# Recognition of a STAS domain-containing protein by an antibody Fv

The target is a STAS domain-containing protein: MIRREGDMLVLEGAVTFDTVPELISAAEEHFRQGAAAIDFAAVTEVDSAAVALVIEWVRQAERANVALRLVNLPASMQNLAKLYGVSELLQPANA

The starting Fv, numbered sequentially along each chain, is: VH: EVTLKESGPALVKPTQTLTLTCTFSGFSLSTFGMAVGWIRQPPGKALEWLANIRWRDKKYYNPSLKNRLTISKDTSKNQVVLTMTNMDPVDTATYYCARMTIVHFDVWGQGTMVTVSS VL: DIQMTQSPSSLSASVGDRVTITCLASEDIGILLAWYQQKPGKAPKLLIYALMFLESGVPSRFSGSGSGTDYTLTISSLQPEDFATYYCQQALNGLFTFGGGTKVEIK

Modelled complex:
């Protein structure tokens, strides 16, 4: 589930193969409307689809001319990205 | 509009060093997730990845070719340069540069044919 | 190095056919798979990225699936413009490997 708080999109619950398709379609219009950050603090479960979701959101944000920020990434998501060798992809925009 | 264009010699003699330049527009290599890569294709054969350079100047090379390849960027000119040493007739191919968004090549140049012969 | 074994190397099909192309990775690559279409004399075009997402402008008759080491591109109803060569590509650990290609020809 996604809800908007100012320029922040707050994720809640599972980010898995079962939920990612709905999360993608829910977020794109928010980027066009000025959302610039994704907050993972309330995420309860992830699988490899969470990494795929970040890949897609970086692309959606780039199309919307948004410098995307990712905050409160779960350790489990960071571990999956490390397993696949893509950890740097979860560290946007702070360089 | 994102565009990339390859430039360099069409003919190289065996043992010479090939230098290819990719000139791009419509994006910045400083942007998170952006990269430029080089891919080649011998006539009638499959695609072969050569090298990437990423937004934080991180460089990756095909392990089978890494001792022959160098990739660099000039951000002031929106250019990426690939050099490949000790060219051989088996290196005859079309050479592409392409924008890489994180892990896939979403915009490709038209390619440049490089022939290696005496 | 990760090997990508693509099959078949070529196939003949009629307009309207369901076409399935497979790639076998030598180890688990997760979601780090893309599919490209290439027509003669042209640069490749991205079709599918991150296993399952369609690139903008790609028709919904294209789909990607798979897990572990086995990956599939499906064209649900082949159209005349789909006759081309298709390549898979893995991206694990910042290193890239393309499959050998599948040429789809009109019957």
């Amino acid at each position: 589930m996604i809800r908007r708080e100012g320029d922040m999109l707050v994720l809640e619950g599972a980010v898995t193969f079962d939920t990612v398709p709905e999360l993608i379609s829910a977020a794109e219009e928010h980027f066009r409307q000025g959302a610039a950050a994704i907050d993972f603090a309330a995420v309860t479960e992830v699988d490899s689809a969470a990494v795929a979701l970040v890949i897609e959101w970086v692309r959606q944000a780039e199309r919307a001319n948004v410098a995307l920020r990712l905050v409160n990434l779960p350790a489990s998501m960071q571990n999956l990205a490390k397993l696949y060798g893509v950890s740097e992809l979860l560290q946007p925009a702070n360089a | 509009e994102v565009t990339l264009k390859e430039s360099g010699p069409a003919l190289v003699k065996p043992t010479q060093t090939l230098t290819l330049t990719c000139t791009f527009s419509g994006f910045s290599l400083s942007t998170f997730g952006m990269a430029v890569g080089w891919i080649r294709q011998p006539p009638g054969k499959a695609l072969e990845w050569l090298a990437n350079i990423r937004w934080r100047d991180k460089k990756y090379y095909n392990p089978s070719l890494k001792n022959r390849l160098t990739i660099s960027k000039d951000t002031s000119k929106n250019q990426v340069v690939l050099t490949m040493t000790n060219m051989d007739p088996v290196d005859t191919a079309t050479y592409y540069c392409a924008r890489m968004t994180i892990v896939h090549f979403d915009v490709w140049g038209q390619g440049t044919m490089v022939t290696v012969s005496s | 190095d990760i090997q990508m074994t693509q099959s078949p190397s070529s196939l003949s099909a009629s307009v309207g056919d369901r076409v399935t192309i497979t790639c076998l990775a030598s180890e688990d690559i997760g979601i780090l798979l893309a599919w490209y279409q290439q027509k003669p004399g042209k640069a490749p075009k991205l079709l599918i990225y991150a296993l399952m997402f369609l690139e903008s402008g790609v028709p919904s008759r294209f789909s990607g699936s798979g897990s572990g080491t086995d990956y599939t591109l499906t064209i649900s109803s082949l159209q005349p413009e789909d006759f081309a060569t298709y390549y898979c590509q893995q991206a694990l650990n910042g290193l890239f490997t393309f499959g050998g290609g599948t040429k789809v020809e009109i019957k």

Structures and outcomes alike are computed predictions, with no laboratory measurement behind them.

## Trial 1: VL Y49S/A50L

If VL Y49S/A50L is introduced, predicted binding is impaired. The framework residue VL Y49 lies against target E56 and R59 and hydrogen-bonds to both, whereas serine keeps only the bond to R59. In CDR-L2, VL L50 adds target I55 to the alanine's contact with A52. Losing the ring is a plausible cost, but either mutation could be responsible. The starting design remains the incumbent.

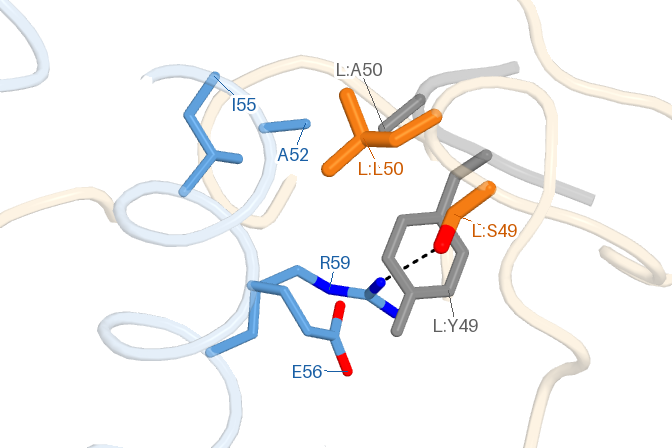
VL Y49S/A50L beside target A52, I55, E56 and R59, with old side chains gray, new ones orange and target residues blue. The close-ups each come from a single predicted structure, whose polar contacts are dashed; the text counts only contacts that most of the models share.

## Trial 2: VH F32I/W55H

In the VH F32I/W55H variant, modelled binding is weaker than in the incumbent. VH F32 in CDR-H1 rests on target V58 and L89, while isoleucine only grazes E88, Q91 and P92. VH H55 meets target E88 as the tryptophan does, so the lost hydrophobic contact at VH 32 seems the likelier cause.

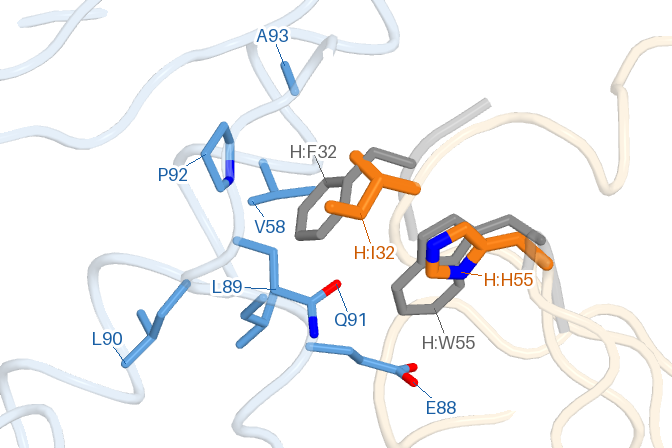
VH F32I/W55H near target V58, E88, L89, Q91 and P92.

## Trial 3: VH I102Y / VL G30F

As a result of VH I102Y / VL G30F, predicted affinity falls. VH I102 in CDR-H3 sits among target I55, V58 and L89, and VL G30 just reaches target Y84. The variant cannot be placed reliably on the target, so its contacts offer no explanation.

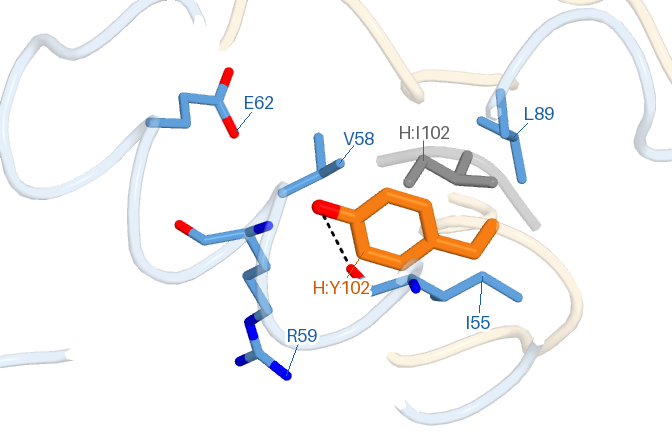
VH I102Y with target I55, V58, R59, E62 and L89.

## Trial 4: VL I31V

VL I31V is predicted to give a better binder. In CDR-L1, the isoleucine touches target F17, S48 and A52. Valine keeps all three and adds V51, while VL A50 gains target I55. Being one carbon smaller may let this branched side chain settle closer to the target helix. The variant becomes the incumbent.

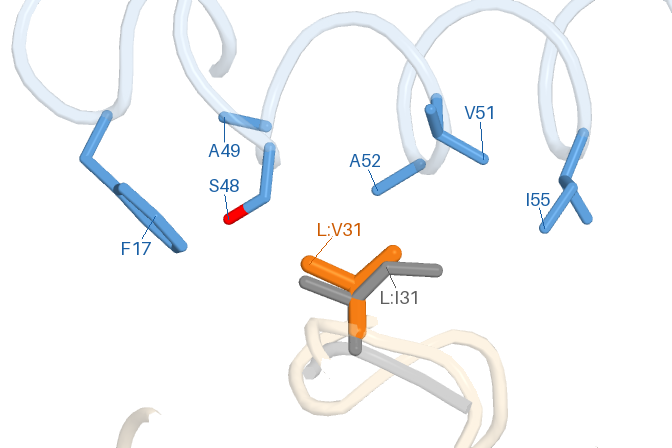
VL I31V among target F17, S48, V51 and A52.

## Trial 5: VH T101Y / VL I29Q

Placing VH T101Y / VL I29Q in the binder greatly weakens computed binding. VH Y101 retains the threonine's contact with target R59, and VL 29 trades a glancing touch on target Y84 for packing against L83. Some contacts appear elsewhere, but VH D106 loses its salt bridge to target R59 and VH I102 leaves target V58. The tyrosine may disturb the charge pairing, although its effect is not separated from the glutamine's.

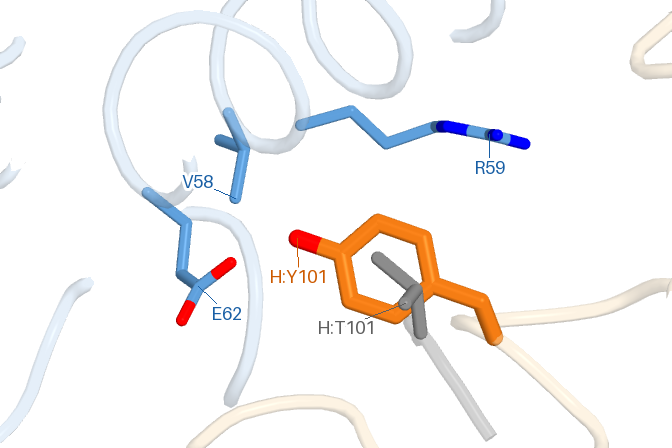
VH T101Y beside target V58, R59 and E62.

## Trial 6: VH H104W / VL A50I

If VH H104W / VL A50I is introduced, binding is expected to suffer severely. VH H104 only brushes target I55 and R59, whereas tryptophan presses against I55. VL I50 keeps target A52 but exchanges I55 for E56, and VL V31 and L32 lose target V51 and V86, respectively. Two enlarged side chains on one helix may push CDR-L1 out of position.

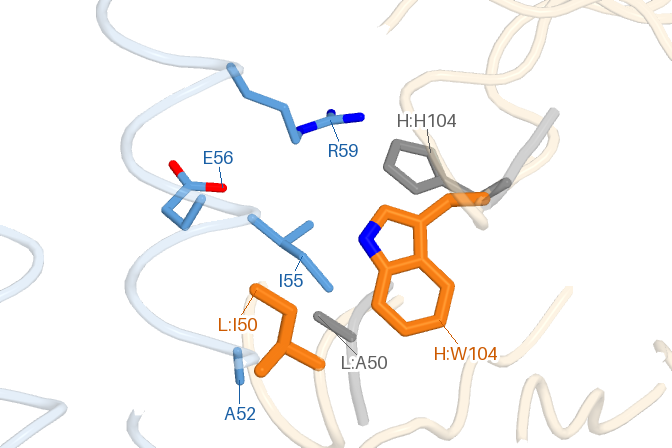
VH H104W / VL A50I facing target A52, I55, E56 and R59.

## Trial 7: VL A50W

In the VL A50W variant, the predicted association is weaker than in the incumbent. Tryptophan keeps the alanine's contacts with target A52 and I55 and adds packing and a hydrogen bond to E56. However, the salt bridge from VH D106 to target R59 disappears, as does the contact of VH I102 with target V58. Bulk here appears to buy local contacts at the expense of the wider fit.

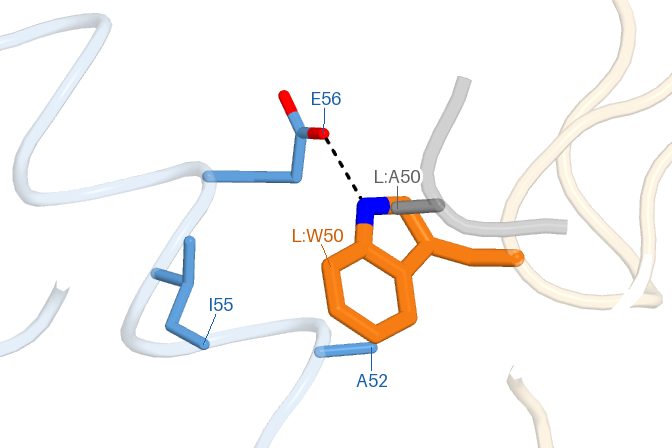
VL A50W against target A52, I55 and E56.

## Trial 8: VL V31L/Y49P

As a result of VL V31L/Y49P, much predicted affinity is lost. VL L31 keeps target F17 and reaches A49, but gives up S48, V51 and A52. VL P49 touches target R59 yet makes neither of the tyrosine's hydrogen bonds, and proline may also strain the framework. Both mutations remove contacts, so neither can be singled out.

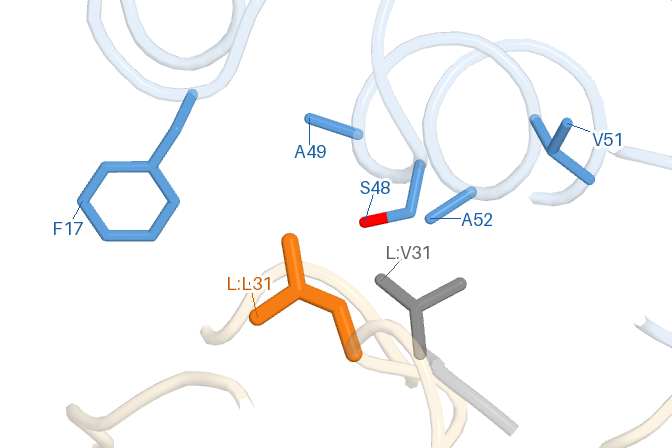
VL V31L with target F17, S48, A49, V51 and A52.

## Trial 9: VH H104L

The prediction for VH H104L is a better binder. Leucine, like histidine, only skims target I55 and R59, so its own contacts do not explain the gain. Farther away, VH T31 gains target E62 and VH F32 gains target L68 and L70, while a few other contacts lapse. An indirect shift in the fit is possible. H104L joins VL I31V in the incumbent.

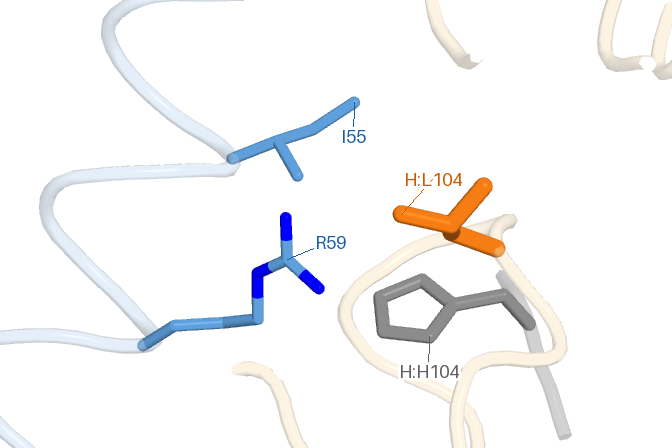
VH H104L near target I55 and R59.

## Trial 10: VH R54N/R56N

VH R54N/R56N weakens modelled binding. In CDR-H2, VH R54 forms a salt bridge with target E88 and a hydrogen bond to the G85 backbone. VH R56 lies along target E88 and Q91 and bonds to the P92 backbone. The shorter, neutral asparagines retain only contact with E88, faintly so for VH N54. Lost reach and lost charge may both matter.

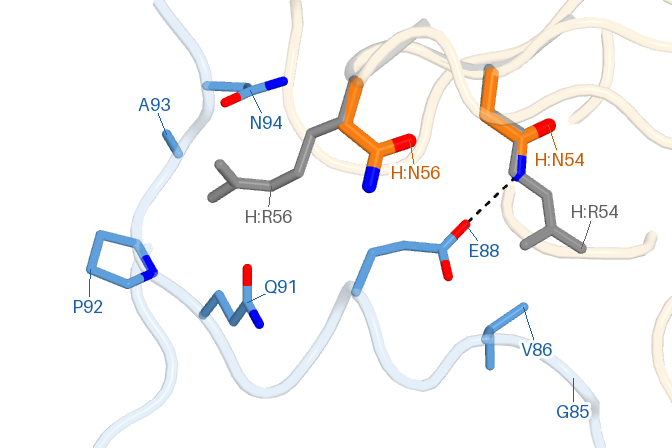
VH R54N/R56N beside target G85, E88, Q91 and P92.

## Trial 11: VH R56N

If VH R56N is introduced alone, the prediction is impaired binding. Asparagine stays against target E88 but lacks the arginine's contacts with Q91 and the P92 backbone, and VH K58 also comes away from E88. This mutation is therefore unfavorable in the incumbent even with VH R54 intact.

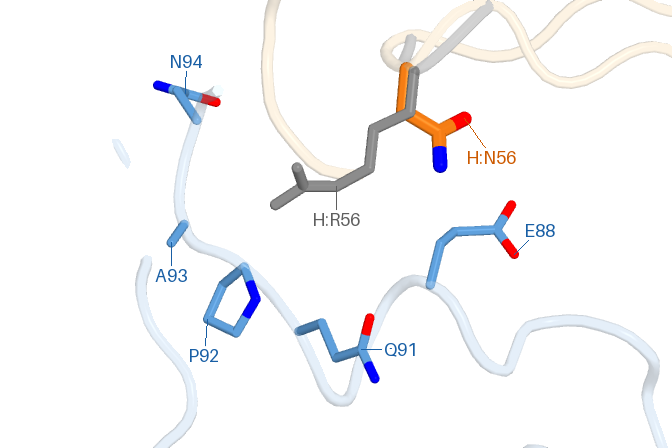
VH R56N with target E88, Q91 and P92.

## Trial 12: VH I102W / VL L32I

In the VH I102W / VL L32I variant, computed binding is far weaker than in the incumbent. VH I102 spans target V54, I55, V86 and L89, whereas tryptophan loses the first two and meets E88. VL I32 keeps target Y84 and swaps V51 for A52, but the backbone hydrogen bond from VL 32 to Y84 is gone. Both replacements are hydrophobic, which suggests a mismatch of shape at one or both sites.

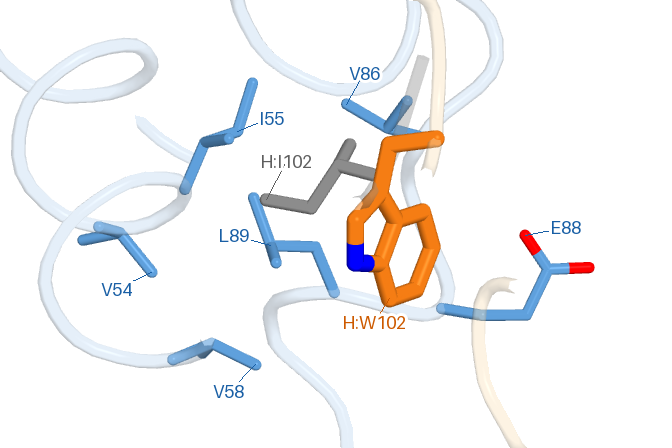
VH I102W among target V54, I55, V86, E88 and L89.

## Trial 13: VL A50V

As a result of VL A50V, expected affinity declines. Valine, like alanine in this incumbent, contacts only target A52, while VL Y49 loses target I55 and VH T31 loses target E62. Even two extra methyl groups seem hard to accommodate against this helix.

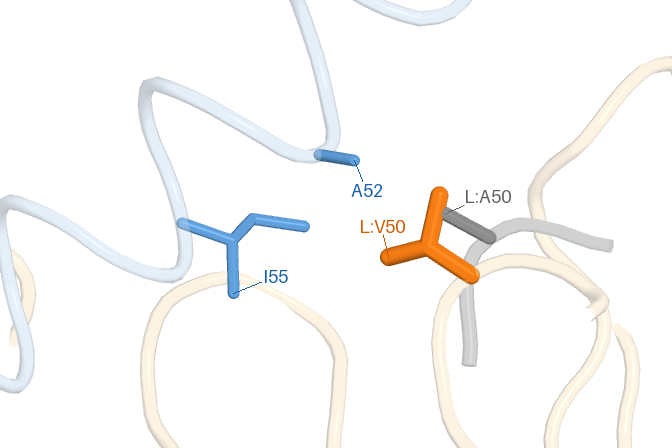
VL A50V facing target A52 and I55.

## Trial 14: VH R56N/M100G

VH R56N/M100G is computed to be a better binder. VH N56 replaces the arginine's contacts with a hydrogen bond to target E88, and VH K58 gains a salt bridge to the same residue. VH F32 moves from target L68 and L70 to Q91 and P92.

Neither methionine nor glycine at VH 100 makes lasting contact with the target. Yet R56N alone is unfavorable in the same incumbent, so M100G makes the difference, at least alongside N56. Glycine may let CDR-H3 adopt a shape that seats the neighboring loops better. Both mutations pass into the incumbent.

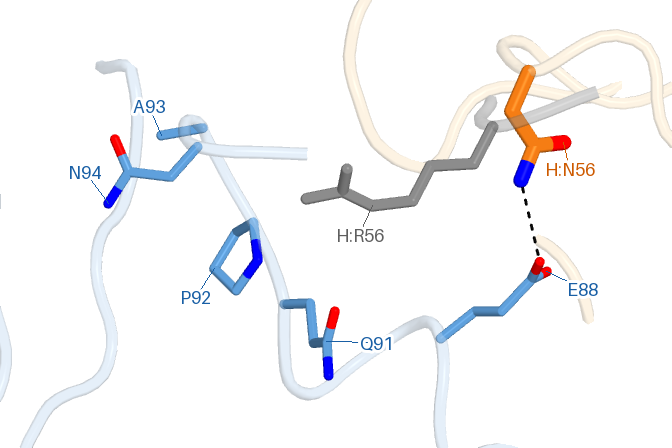
VH R56N near target E88, Q91, P92 and A93.

## Trial 15: VL A50W

In this new background, VL A50W sharply weakens predicted binding. Tryptophan touches target A52 and I55 just as alanine does. Meanwhile VH V103 loses target I55, VH L104 loses target R59, and VL D28 loses its hydrogen bond to target Y84. The large ring apparently displaces other loops without finding a new partner of its own.

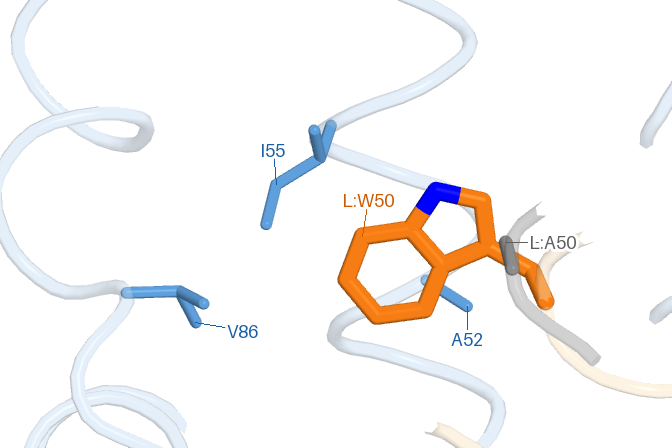
VL A50W with target A52, I55 and V86.

## Trial 16: VH R54S/K58R

If VH R54S/K58R is introduced, predicted binding is about unchanged. Serine gives up the salt bridge from VH 54 to target E88, while VH R58 preserves the one made by lysine. VH W55 gains target E88 and L89, and VH Y60 hydrogen-bonds to E88, which may offset the loss. The incumbent is retained.

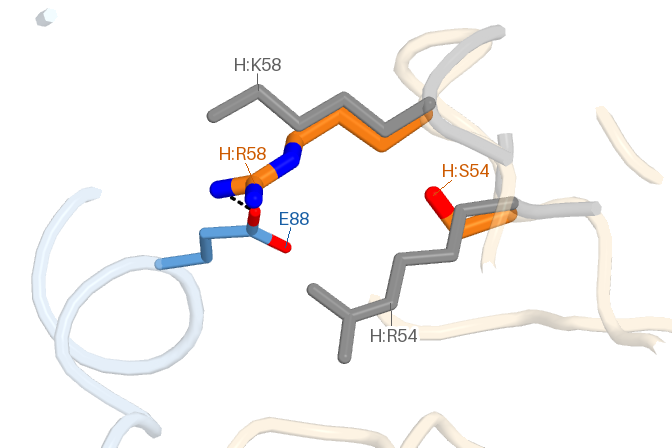
VH R54S/K58R around target E88.

## The resulting design

The best design carries VL I31V and VH R56N/M100G/H104L. It is predicted to bind far better than the starting Fv, and its interface is modelled with confidence.

Its sequence is: VH: EVTLKESGPALVKPTQTLTLTCTFSGFSLSTFGMAVGWIRQPPGKALEWLANIRWNDKKYYNPSLKNRLTISKDTSKNQVVLTMTNMDPVDTATYYCARGTIVLFDVWGQGTMVTVSS VL: DIQMTQSPSSLSASVGDRVTITCLASEDIGVLLAWYQQKPGKAPKLLIYALMFLESGVPSRFSGSGSGTDYTLTISSLQPEDFATYYCQQALNGLFTFGGGTKVEIK

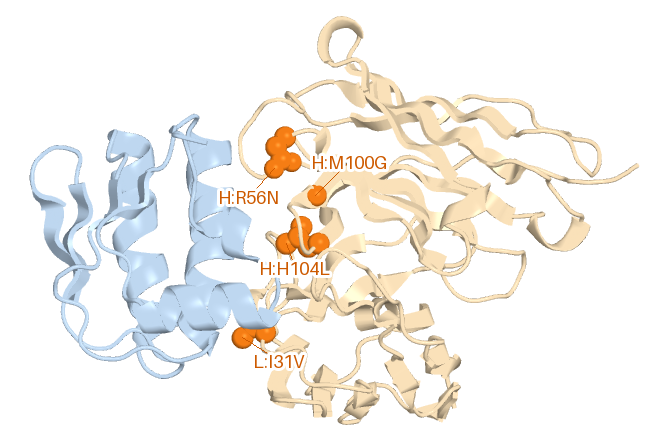
The whole final complex, with the target pale blue, the binder pale orange and the side chains that differ from the start as orange spheres.

## What the target asks of a binder

Against the target helix bearing A52 and I55, the predictions favor compact nonpolar side chains. Valine is preferred to isoleucine at VL 31, and every variant that enlarges VL A50 fares worse. Nearby, VL Y49 supplies a ring and hydrogen bonds for target E56 and R59. VL L51, M52 and F53 cover target F17, V20 and I24, and VL D28, L32, L92 and N93 surround target Y84, although most of these positions are untested.

Around target V58, V86 and L89, the favored designs keep an aromatic VH F32 and a branched aliphatic VH I102, on the evidence of paired mutations. Elsewhere in CDR-H3, the predictions favor leucine at VH 104 and, together with VH N56, glycine at VH 100.

The target's charges are met by opposite ones: R59 by VH D106 and VL E55, E62 by VH R99, and E88 by VH R54 and K58. The partners of E88 appear partly interchangeable. The predictions argue chiefly against added bulk at VL 50 and, less directly, against large aromatic residues at VH 101, 102 and 104. A new contact is best judged together with those lost elsewhere in the interface.